# Reading a nanobody interface on a Labrys ribbon-helix-helix protein

A glycine sits near the end of a helix in the target, a ribbon-helix-helix domain-containing protein from Labrys. Having no side chain, it leaves the backbone open to a binder, here a nanobody of 121 residues. All structures and binding effects below are computed estimates that experiments would have to confirm.

Target sequence: MRIAGHSTTVRLEAAFWQVLDEMARREGLSTSRLISVLYEEALERHGAAPNFASLLRTVCLLYRGMIPPEG

Starting nanobody: QVQLQESGGGLVQPGGSLRLSCAASGRSISDNAVSWFRQAPGKEREFVATASTSGSNTFYADSVQGRFTVSRDNAKNTVYLQMNSLKPEDTAVYYCAILVRYSRGSYGVYWGQGTQVTVSS

Folding the sequences together gives this model.
């Protein structure tokens, strides 16, 4: 799934992809599926998902703050 | 349903200080990280700081490190942003946000309405 239009890649720093991968693993989803669910939820609640990369960064920053530091 | 209310914004001279509050209602935020963001006119919203759930682990954007301090008071269901050594570049509307999990893989971000901070001589 690509959000930045056609086949263009969503531009996120590697640290954000690591958070998304961990989040997906804990939910029992593929990363691609997790991103799709987040996109669909944004559409359902707001009627649109403008600047989805910014939404993903926000989710990652908030989620990272909920995870205990690695030991 | 969570609601967030920011307060404490205002006009301040460079070098001054302000303390912002993010008061939550509708649910306890003790198990949520709370993040501060800001948006200057004509710019994208940018990350400022996170108060982690533990209350002892926080992290900051490079542009505010050493000047801003985030803290949490779970008994008041409130997070604070202490802003010191303010600069004109800090002028923005400041928002707090939390992440709510609805179900497997389904999350939403909740934002407050924002509070204006203006740093000007």
């Amino acid at each position: 799934m690509r959000i930045a239009g056609h086949s263009t890649t969503v531009r996120l720093e590697a640290a954000f992809w690591q958070v998304l991968d961990e989040m997906a693993r804990r939910e029992g989803l593929s990363t691609s599926r997790l991103i799709s669910v987040l996109y669909e939820e944004a559409l359902e609640r707001h009627g649109a998902a403008p600047n989805f990369a910014s939404l993903l960064r926000t989710v990652c920053l908030l989620y990272r703050g909920m995870i205990p530091p690695e030991g | 349903q969570v609601q967030l209310q920011e307060s404490g914004g205002g006009l301040v001279q460079p070098g001054g200080s302000l303390r912002l509050s993010c008061a939550a209602s509708g649910r306890s935020i003790s198990d949520n990280a709370v993040s501060w963001f800001r948006q200057a006119p004509g710019k994208e919203r940018e990350f400022v700081a996170t108060a982690s759930t533990s209350g002892s682990n926080t992290f900051y954007a490079d542009s505010v490190q050493g000047r801003f301090t985030v803290s949490r008071d779970n008994a008041k269901n409130t997070v604070y942003l202490q802003m010191n050594s303010l600069k004109p570049e800090d002028t923005a509307v400041y928002y707090c946000a939390i992440l709510v999990r609805y179900s497997r893989g389904s999350y939403g971000v909740y934002w407050g309405q924002g509070t204006q901070v203006t740093v000007s001589s």

Numbering is sequential along each chain and follows no antibody scheme. Each mutant is built on and compared with the reference, the best design up to that point.

## The hydrophobic patch and CDR3

Q: Binder Ala97, at the base of CDR3, grazes target Leu62. Is any binding penalty predicted from A97I?

A: Yes, a large one. The mutant cannot be placed on the target with confidence. A branched isoleucine probably needs more room than this position offers.

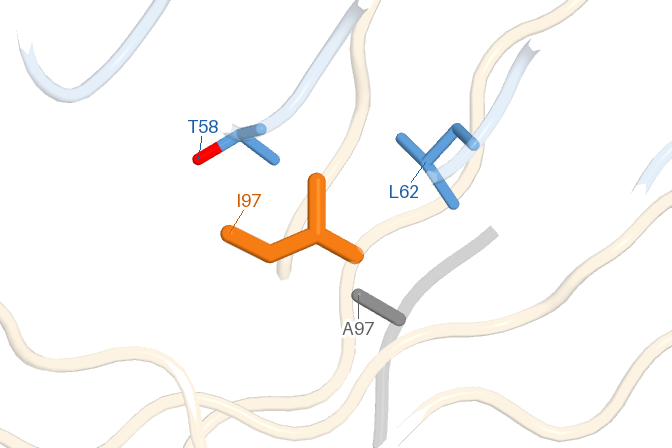
A97I beside target Thr58 and Leu62, with the old side chain gray, the new one orange and target residues blue. In every panel, a dashed line is a polar contact in that particular model; the text counts only contacts that most of the models share.

Q: In CDR3, Leu99 lies against target Val59, Leu62, Tyr63 and Met66, Tyr102 hydrogen-bonds to target Arg45, and the Gly105 backbone bonds to target Glu27. With L99N/Y102L/G105N, would the modelled complex be more or less stable?

A: Much less stable, with no reliable binding geometry. A polar asparagine suits the greasy surroundings of position 99 poorly, though the three replacements cannot be judged separately.

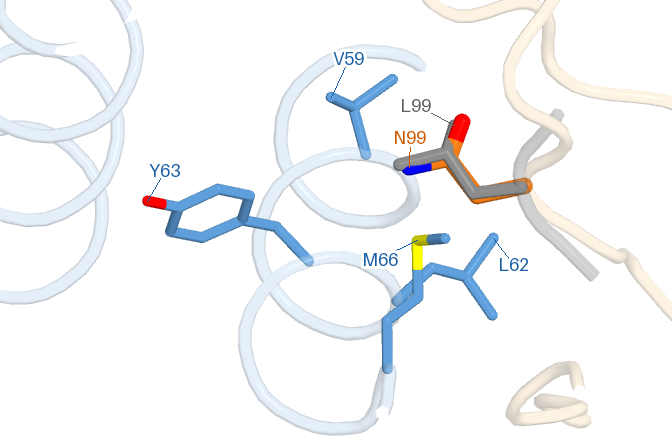
L99N among target Val59, Leu62, Tyr63 and Met66.

Q: Binder Ala33 (CDR1) rests on the target's glycine, Gly65. Phe59 (CDR2) covers target Leu61 and Arg64, and Ser106 (CDR3) hydrogen-bonds to target Glu41. Is A33V/F59L/S106V predicted to be a weaker or stronger partner?

A: Far weaker, it appears, and its placement is uncertain. Crowding at 33, a lost aromatic face at 59 and a lost hydroxyl at 106 could each contribute.

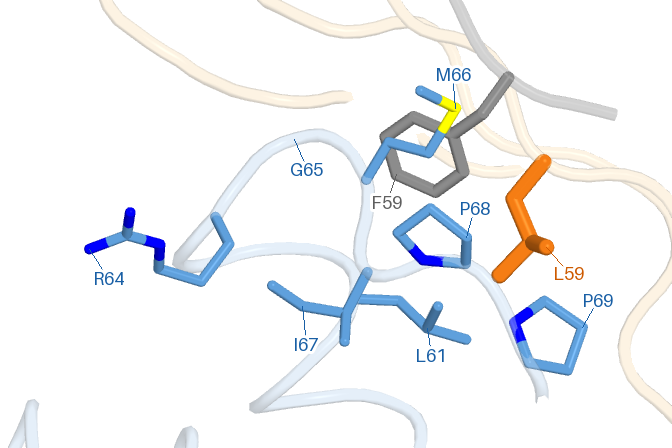
F59L near target Leu61, Arg64 and Gly65.

Q: Binder Arg104 hydrogen-bonds to the backbone of target Glu27 and Gly28 and leans on Leu29, while binder Ser106 bonds to target Glu41. What happens to predicted binding with R104K/S106R?

A: It likely stays put. Lys104 only brushes target Glu27, Arg106 only brushes target Val37, and binder Asn57 settles against target Pro69. The lost hydrogen bonds seem either cheap or compensated.

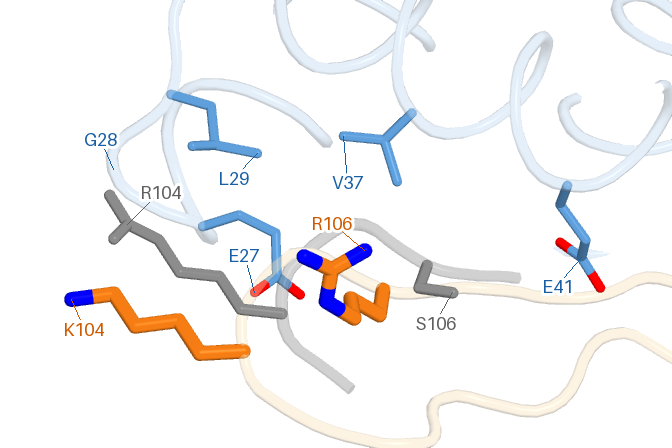
R104K/S106R with target Glu27, Gly28, Leu29, Val37 and Glu41.

## CDR2 and the edges of the site

Q: Binder Asn57, in CDR2, just reaches target Pro69. Is any binding penalty predicted from N57Y?

A: None, and no bonus either. Tyr57 hydrogen-bonds to the backbone of target Arg64, Gly65 and Ile67 and lies along Gly65, Pro68 and Pro69. These contacts do not explain the flat result, and the reference keeps Asn57.

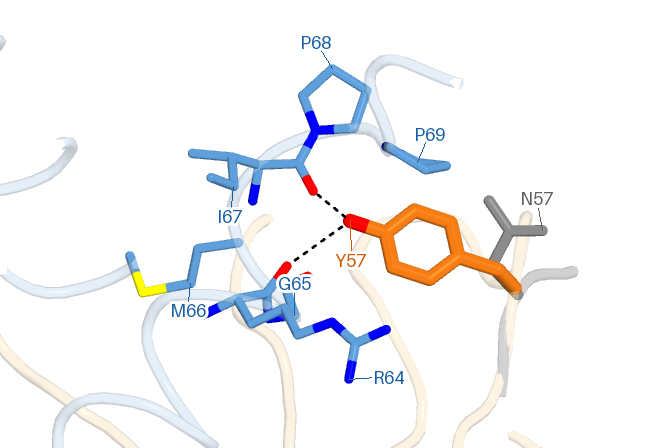
N57Y beside the target stretch from Arg64 to Pro69.

Q: Binder Phe59 covers target Leu61 and Arg64, and Tyr102 bonds to target Arg45. Binder Tyr107 nestles among target Met23, Glu27, Leu38 and Tyr63, hydrogen-bonding to Glu27. Would F59W/Y102D/Y107Q make the modelled complex more or less stable?

A: Much less stable, and no trustworthy arrangement emerges. Glutamine can hydrogen-bond but lacks the ring that fills the space at 107. Added bulk at 59 or an acid near target Glu41 may be equally responsible.

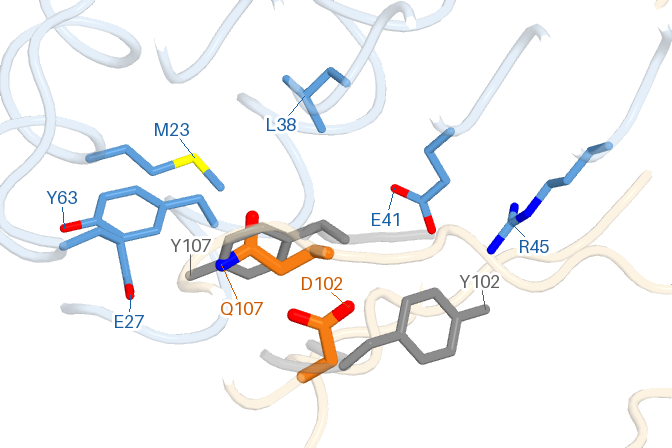
Y107Q and Y102D with target Met23, Glu27, Leu38, Glu41, Arg45 and Tyr63.

Q: Binder Arg104 touches target Glu27, Gly28 and Leu29. Is the single mutant R104K predicted to be a weaker or stronger partner?

A: Apparently neither. Lysine keeps the positive charge but retains only a glancing contact with target Glu27, which suggests that arginine's backbone hydrogen bonds add little.

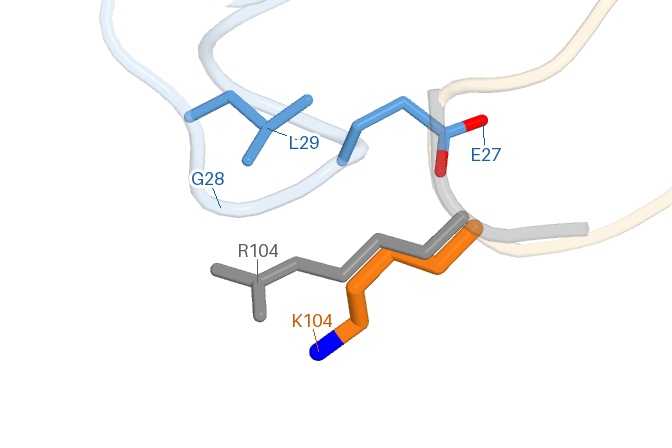
R104K next to target Glu27, Gly28 and Leu29.

Q: Binder Thr58, in CDR2, has no lasting contact with the target, while Arg104 meets target Glu27, Gly28 and Leu29. What happens to predicted binding with T58N/R104K?

A: It likely goes up, and this mutant becomes the reference. Lys104 rests on target Leu29, Asn58 makes no steady contact, and binder Tyr107 leaves target Tyr63. Since R104K alone is neutral, T58N appears to matter, at least alongside lysine. The contacts do not show why.

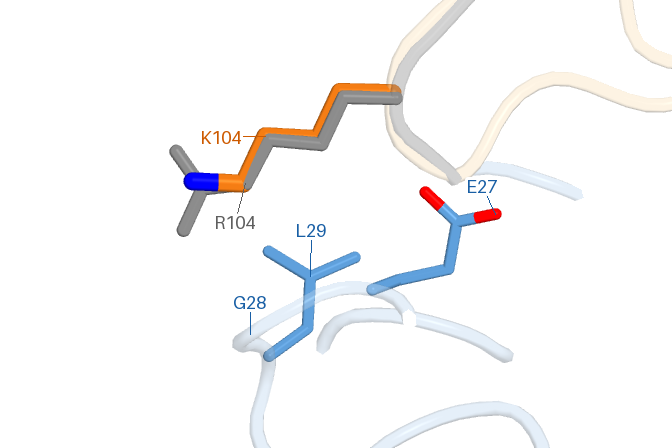
R104K with target Glu27, Gly28 and Leu29.

Q: In this reference, binder Asn57 skims target Arg64. Is any binding penalty predicted from N57Y here?

A: None; it is a bonus, and Tyr57 joins the reference. It hydrogen-bonds to the backbone of target Gly65 and Ile67 and lies against both, as well as Pro68 and Pro69. Aromatic rings suit proline surfaces, but similar contacts brought no gain earlier. The benefit seems to depend on the background, perhaps on neighbouring Asn58.

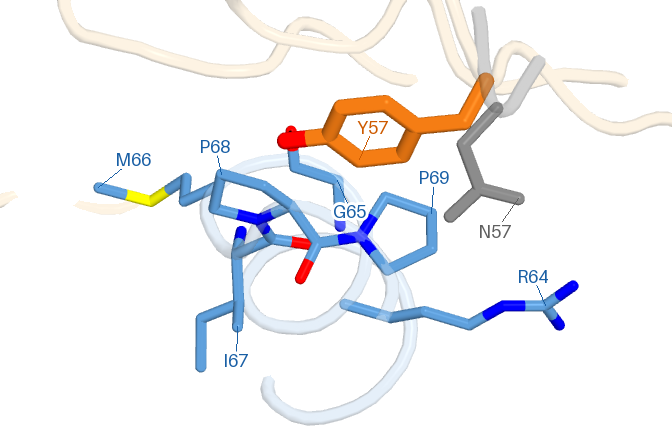
N57Y alongside target Gly65, Ile67, Pro68 and Pro69.

## The charged helix face and the surroundings of Gly65

Q: Binder Ser106 bonds to target Glu41, and binder Gly108 makes no consistent contact. Would S106R/G108A make the modelled complex more or less stable?

A: About equally stable, so the reference stands. Arg106 forms salt bridges with target Glu41 and Glu44, and Ala108 touches target Arg45. Exposed salt bridges may barely repay the cost of displacing water.

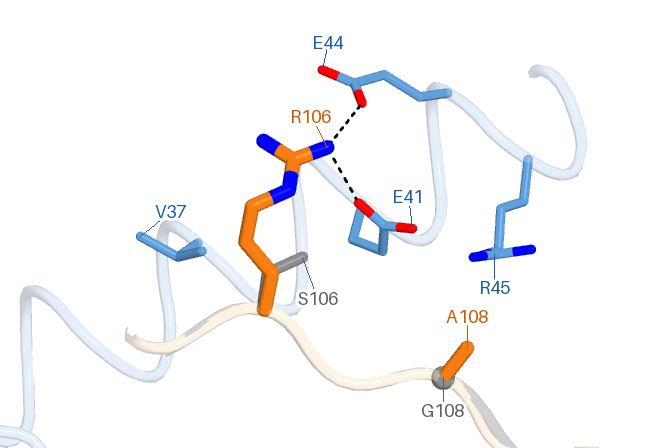
S106R/G108A facing target Val37, Glu41, Glu44 and Arg45.

Q: Binder Ser52 (CDR2) sits on target Gly65. Tyr102 lies against target Glu41 and Arg45, bonding to the latter, and Ser106 bonds to target Glu41. Is S52A/Y102L/S106R predicted to be a weaker or stronger partner?

A: Apparently neither. Ala52 still meets target Gly65, Leu102 touches target Glu41, and Arg106 pairs with that glutamate while lying along target Val37. Binder Tyr57, however, loses its Gly65 contact and both backbone hydrogen bonds, so gains and losses may cancel.

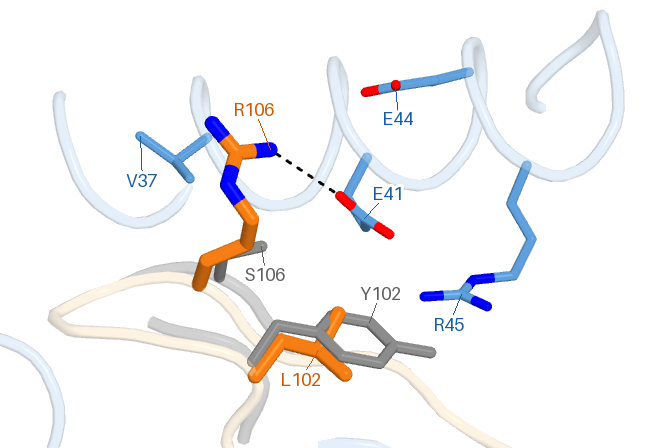
S106R and Y102L near target Val37, Glu41, Glu44 and Arg45.

Q: Binder Thr50, in CDR2, lightly touches target Leu61 and Gly65. What happens to predicted binding with T50A?

A: It likely drops sharply. Ala50 keeps no steady contact, and binder Tyr57 lets go of target Gly65. The previous mutant tolerates that same loss, so the contacts are not a full explanation. Threonine may help hold CDR2 in shape.

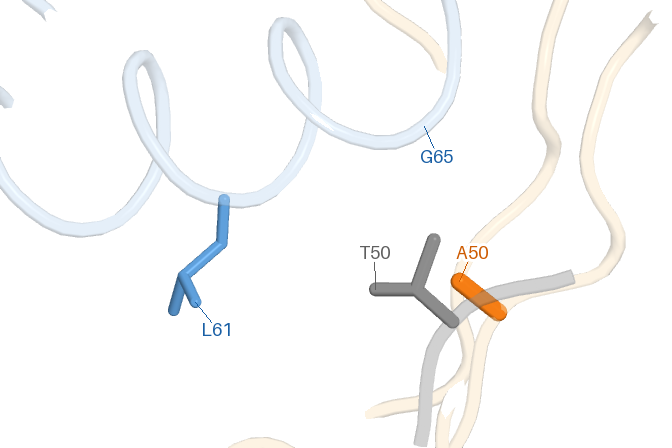
T50A near target Leu61 and Gly65.

Q: Binder Ala33 rests on target Gly65, Gly105 and Tyr107 both bond to target Glu27, and the Tyr107 ring also meets target Met23 and Leu38. Is any binding penalty predicted from A33L/G105N/Y107R?

A: Yes, a heavy one, with no dependable fit to the target. Two small residues grow and a charge enters a partly hydrophobic hollow. Any of these could be the cause.

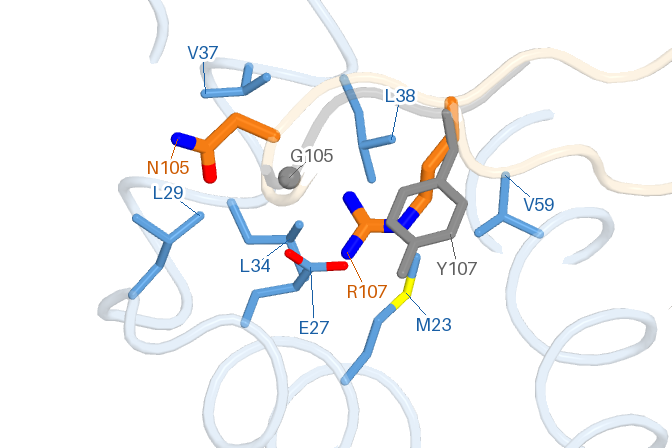
Y107R and G105N, laid onto the earlier design's pose, with target Met23, Glu27, Leu29 and Leu38.

## Across CDR1, CDR2 and CDR3

Q: Binder Asp31 (CDR1) grazes target Met66, and Thr53 (CDR2) hydrogen-bonds to the backbone of target Gly65. Leu99 fills the target patch of Val59, Leu62, Tyr63 and Met66. Would D31V/T53F/L99T make the modelled complex more or less stable?

A: Far less stable, and the model cannot settle on a binding mode. Threonine, like asparagine, is probably too short and polar for position 99, but a bulky ring at 53 or the change at 31 could also interfere.

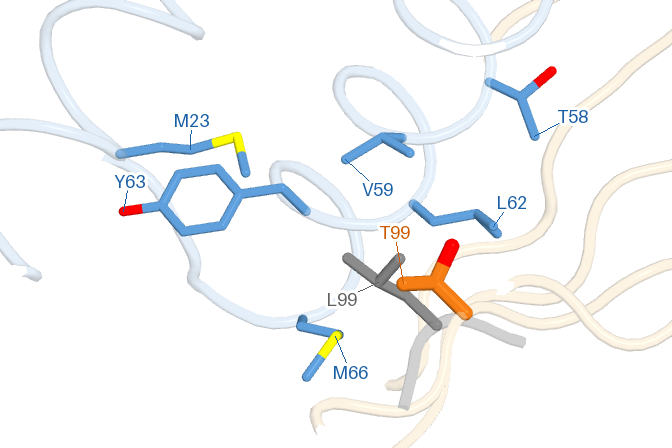
L99T facing target Val59, Leu62, Tyr63 and Met66.

Q: Binder Tyr102 contacts target Glu41 and Arg45, Ser106 bonds to target Glu41, and Gly108 has no regular partner. Is Y102L/S106R/G108A predicted to be a weaker or stronger partner?

A: Stronger, it appears, and it becomes the reference. Leu102 touches target Glu41, Arg106 forms a salt bridge with it and lies along target Val37, and Ala108 meets target Arg45. Binder Lys104 leaves target Leu29. Because S106R/G108A is neutral, Y102L makes the difference in this combination, perhaps by leaving its neighbours more room.

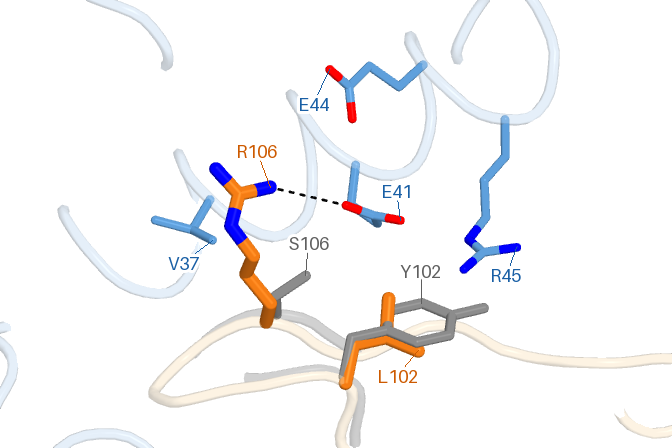
S106R and Y102L with target Val37, Glu41, Glu44 and Arg45.

Q: Binder Ala33 holds its methyl group against target Gly65. What happens to predicted binding with A33N?

A: It likely falls steeply. Asn33 only skims the target from Leu62 to Gly65. Binder Ser35 loses target Leu62, Ser52 loses target Gly65, and Thr53 loses its backbone-to-backbone bond with that glycine, although Tyr107 picks up target Leu34. The larger side chain seems to wedge the surfaces apart, which also fits the poor results of the mutants carrying valine or leucine here.

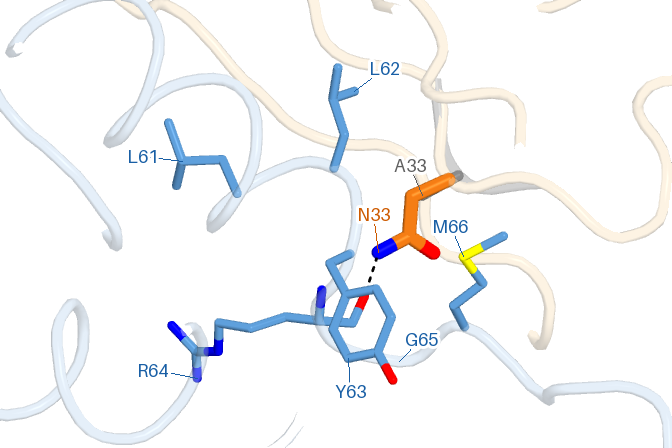
A33N, with the old binder laid onto the new pose, beside the target stretch from Leu61 to Met66.

Q: The backbone of binder Gly105 bonds to target Glu27, and Arg106 lies along target Val37 and pairs with Glu41. Is any binding penalty predicted from G105K/R106E?

A: Yes, a large one. Lys105 keeps the backbone bond and adds contact with target Leu29. Glu106 forms a salt bridge with target Arg45 but sits close to the like-charged Glu41, from which binder Leu102 withdraws. Repulsion is a plausible cause, though losing the glycine's flexibility may also count.

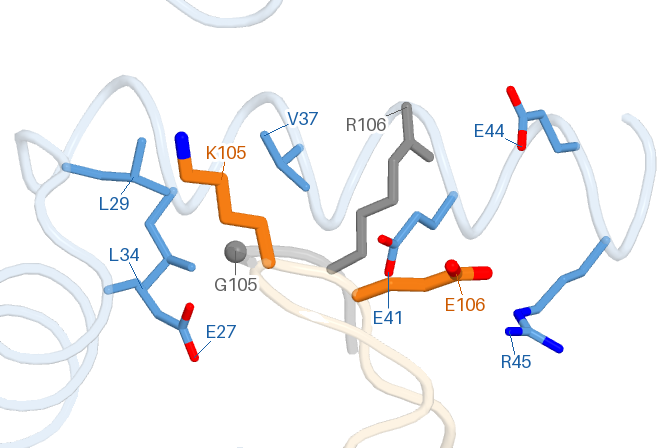
G105K/R106E with target Glu27, Leu29, Val37, Glu41 and Arg45.

## What this target wants

The best design overall carries N57Y/T58N/Y102L/R104K/S106R/G108A. It is predicted to bind far better than the starting nanobody, with a confidently modelled interface.

Final nanobody: QVQLQESGGGLVQPGGSLRLSCAASGRSISDNAVSWFRQAPGKEREFVATASTSGSYNFYADSVQGRFTVSRDNAKNTVYLQMNSLKPEDTAVYYCAILVRLSKGRYAVYWGQGTQVTVSS

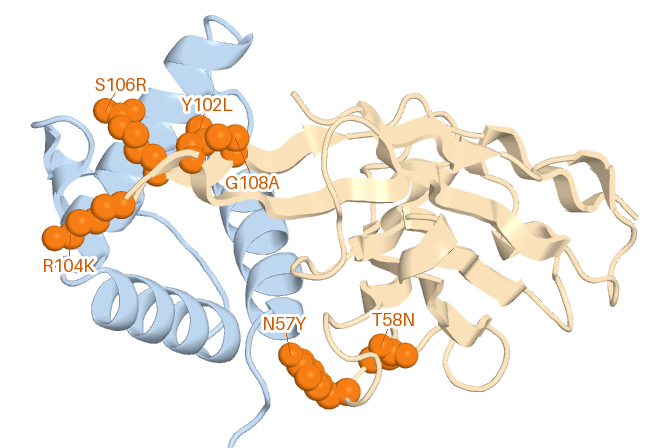
The whole final complex, with the target pale blue, the binder pale orange and side chains that differ from the start as orange spheres.

The predictions favor a close fit around target Gly65: alanine at binder position 33, threonine at 50 and an intact backbone bond from Thr53. Tyrosine at 57 extends this surface onto target Pro68 and Pro69, and helps in the background containing Asn58 and Lys104.

They also favor keeping hydrophobic cover over the target's Thr58 to Met66 stretch, supplied by binder Leu99, Val109 and Phe59 and by framework Phe37, Phe47 and Trp111. Target Glu27 is held by binder Arg101, Tyr107 and the Gly105 backbone. Around target Glu41 and Arg45, the preferred set is Leu102, Arg106 and Ala108 together.

The clearest things to avoid, by these predictions, are enlarging binder Ala33 or Ala97 and trimming Thr50. Polar residues at 99, loss of the ring at 107, replacements of Phe59 or Gly105 and an acid at 106 also look unfavorable, though each is seen only in combination with other replacements.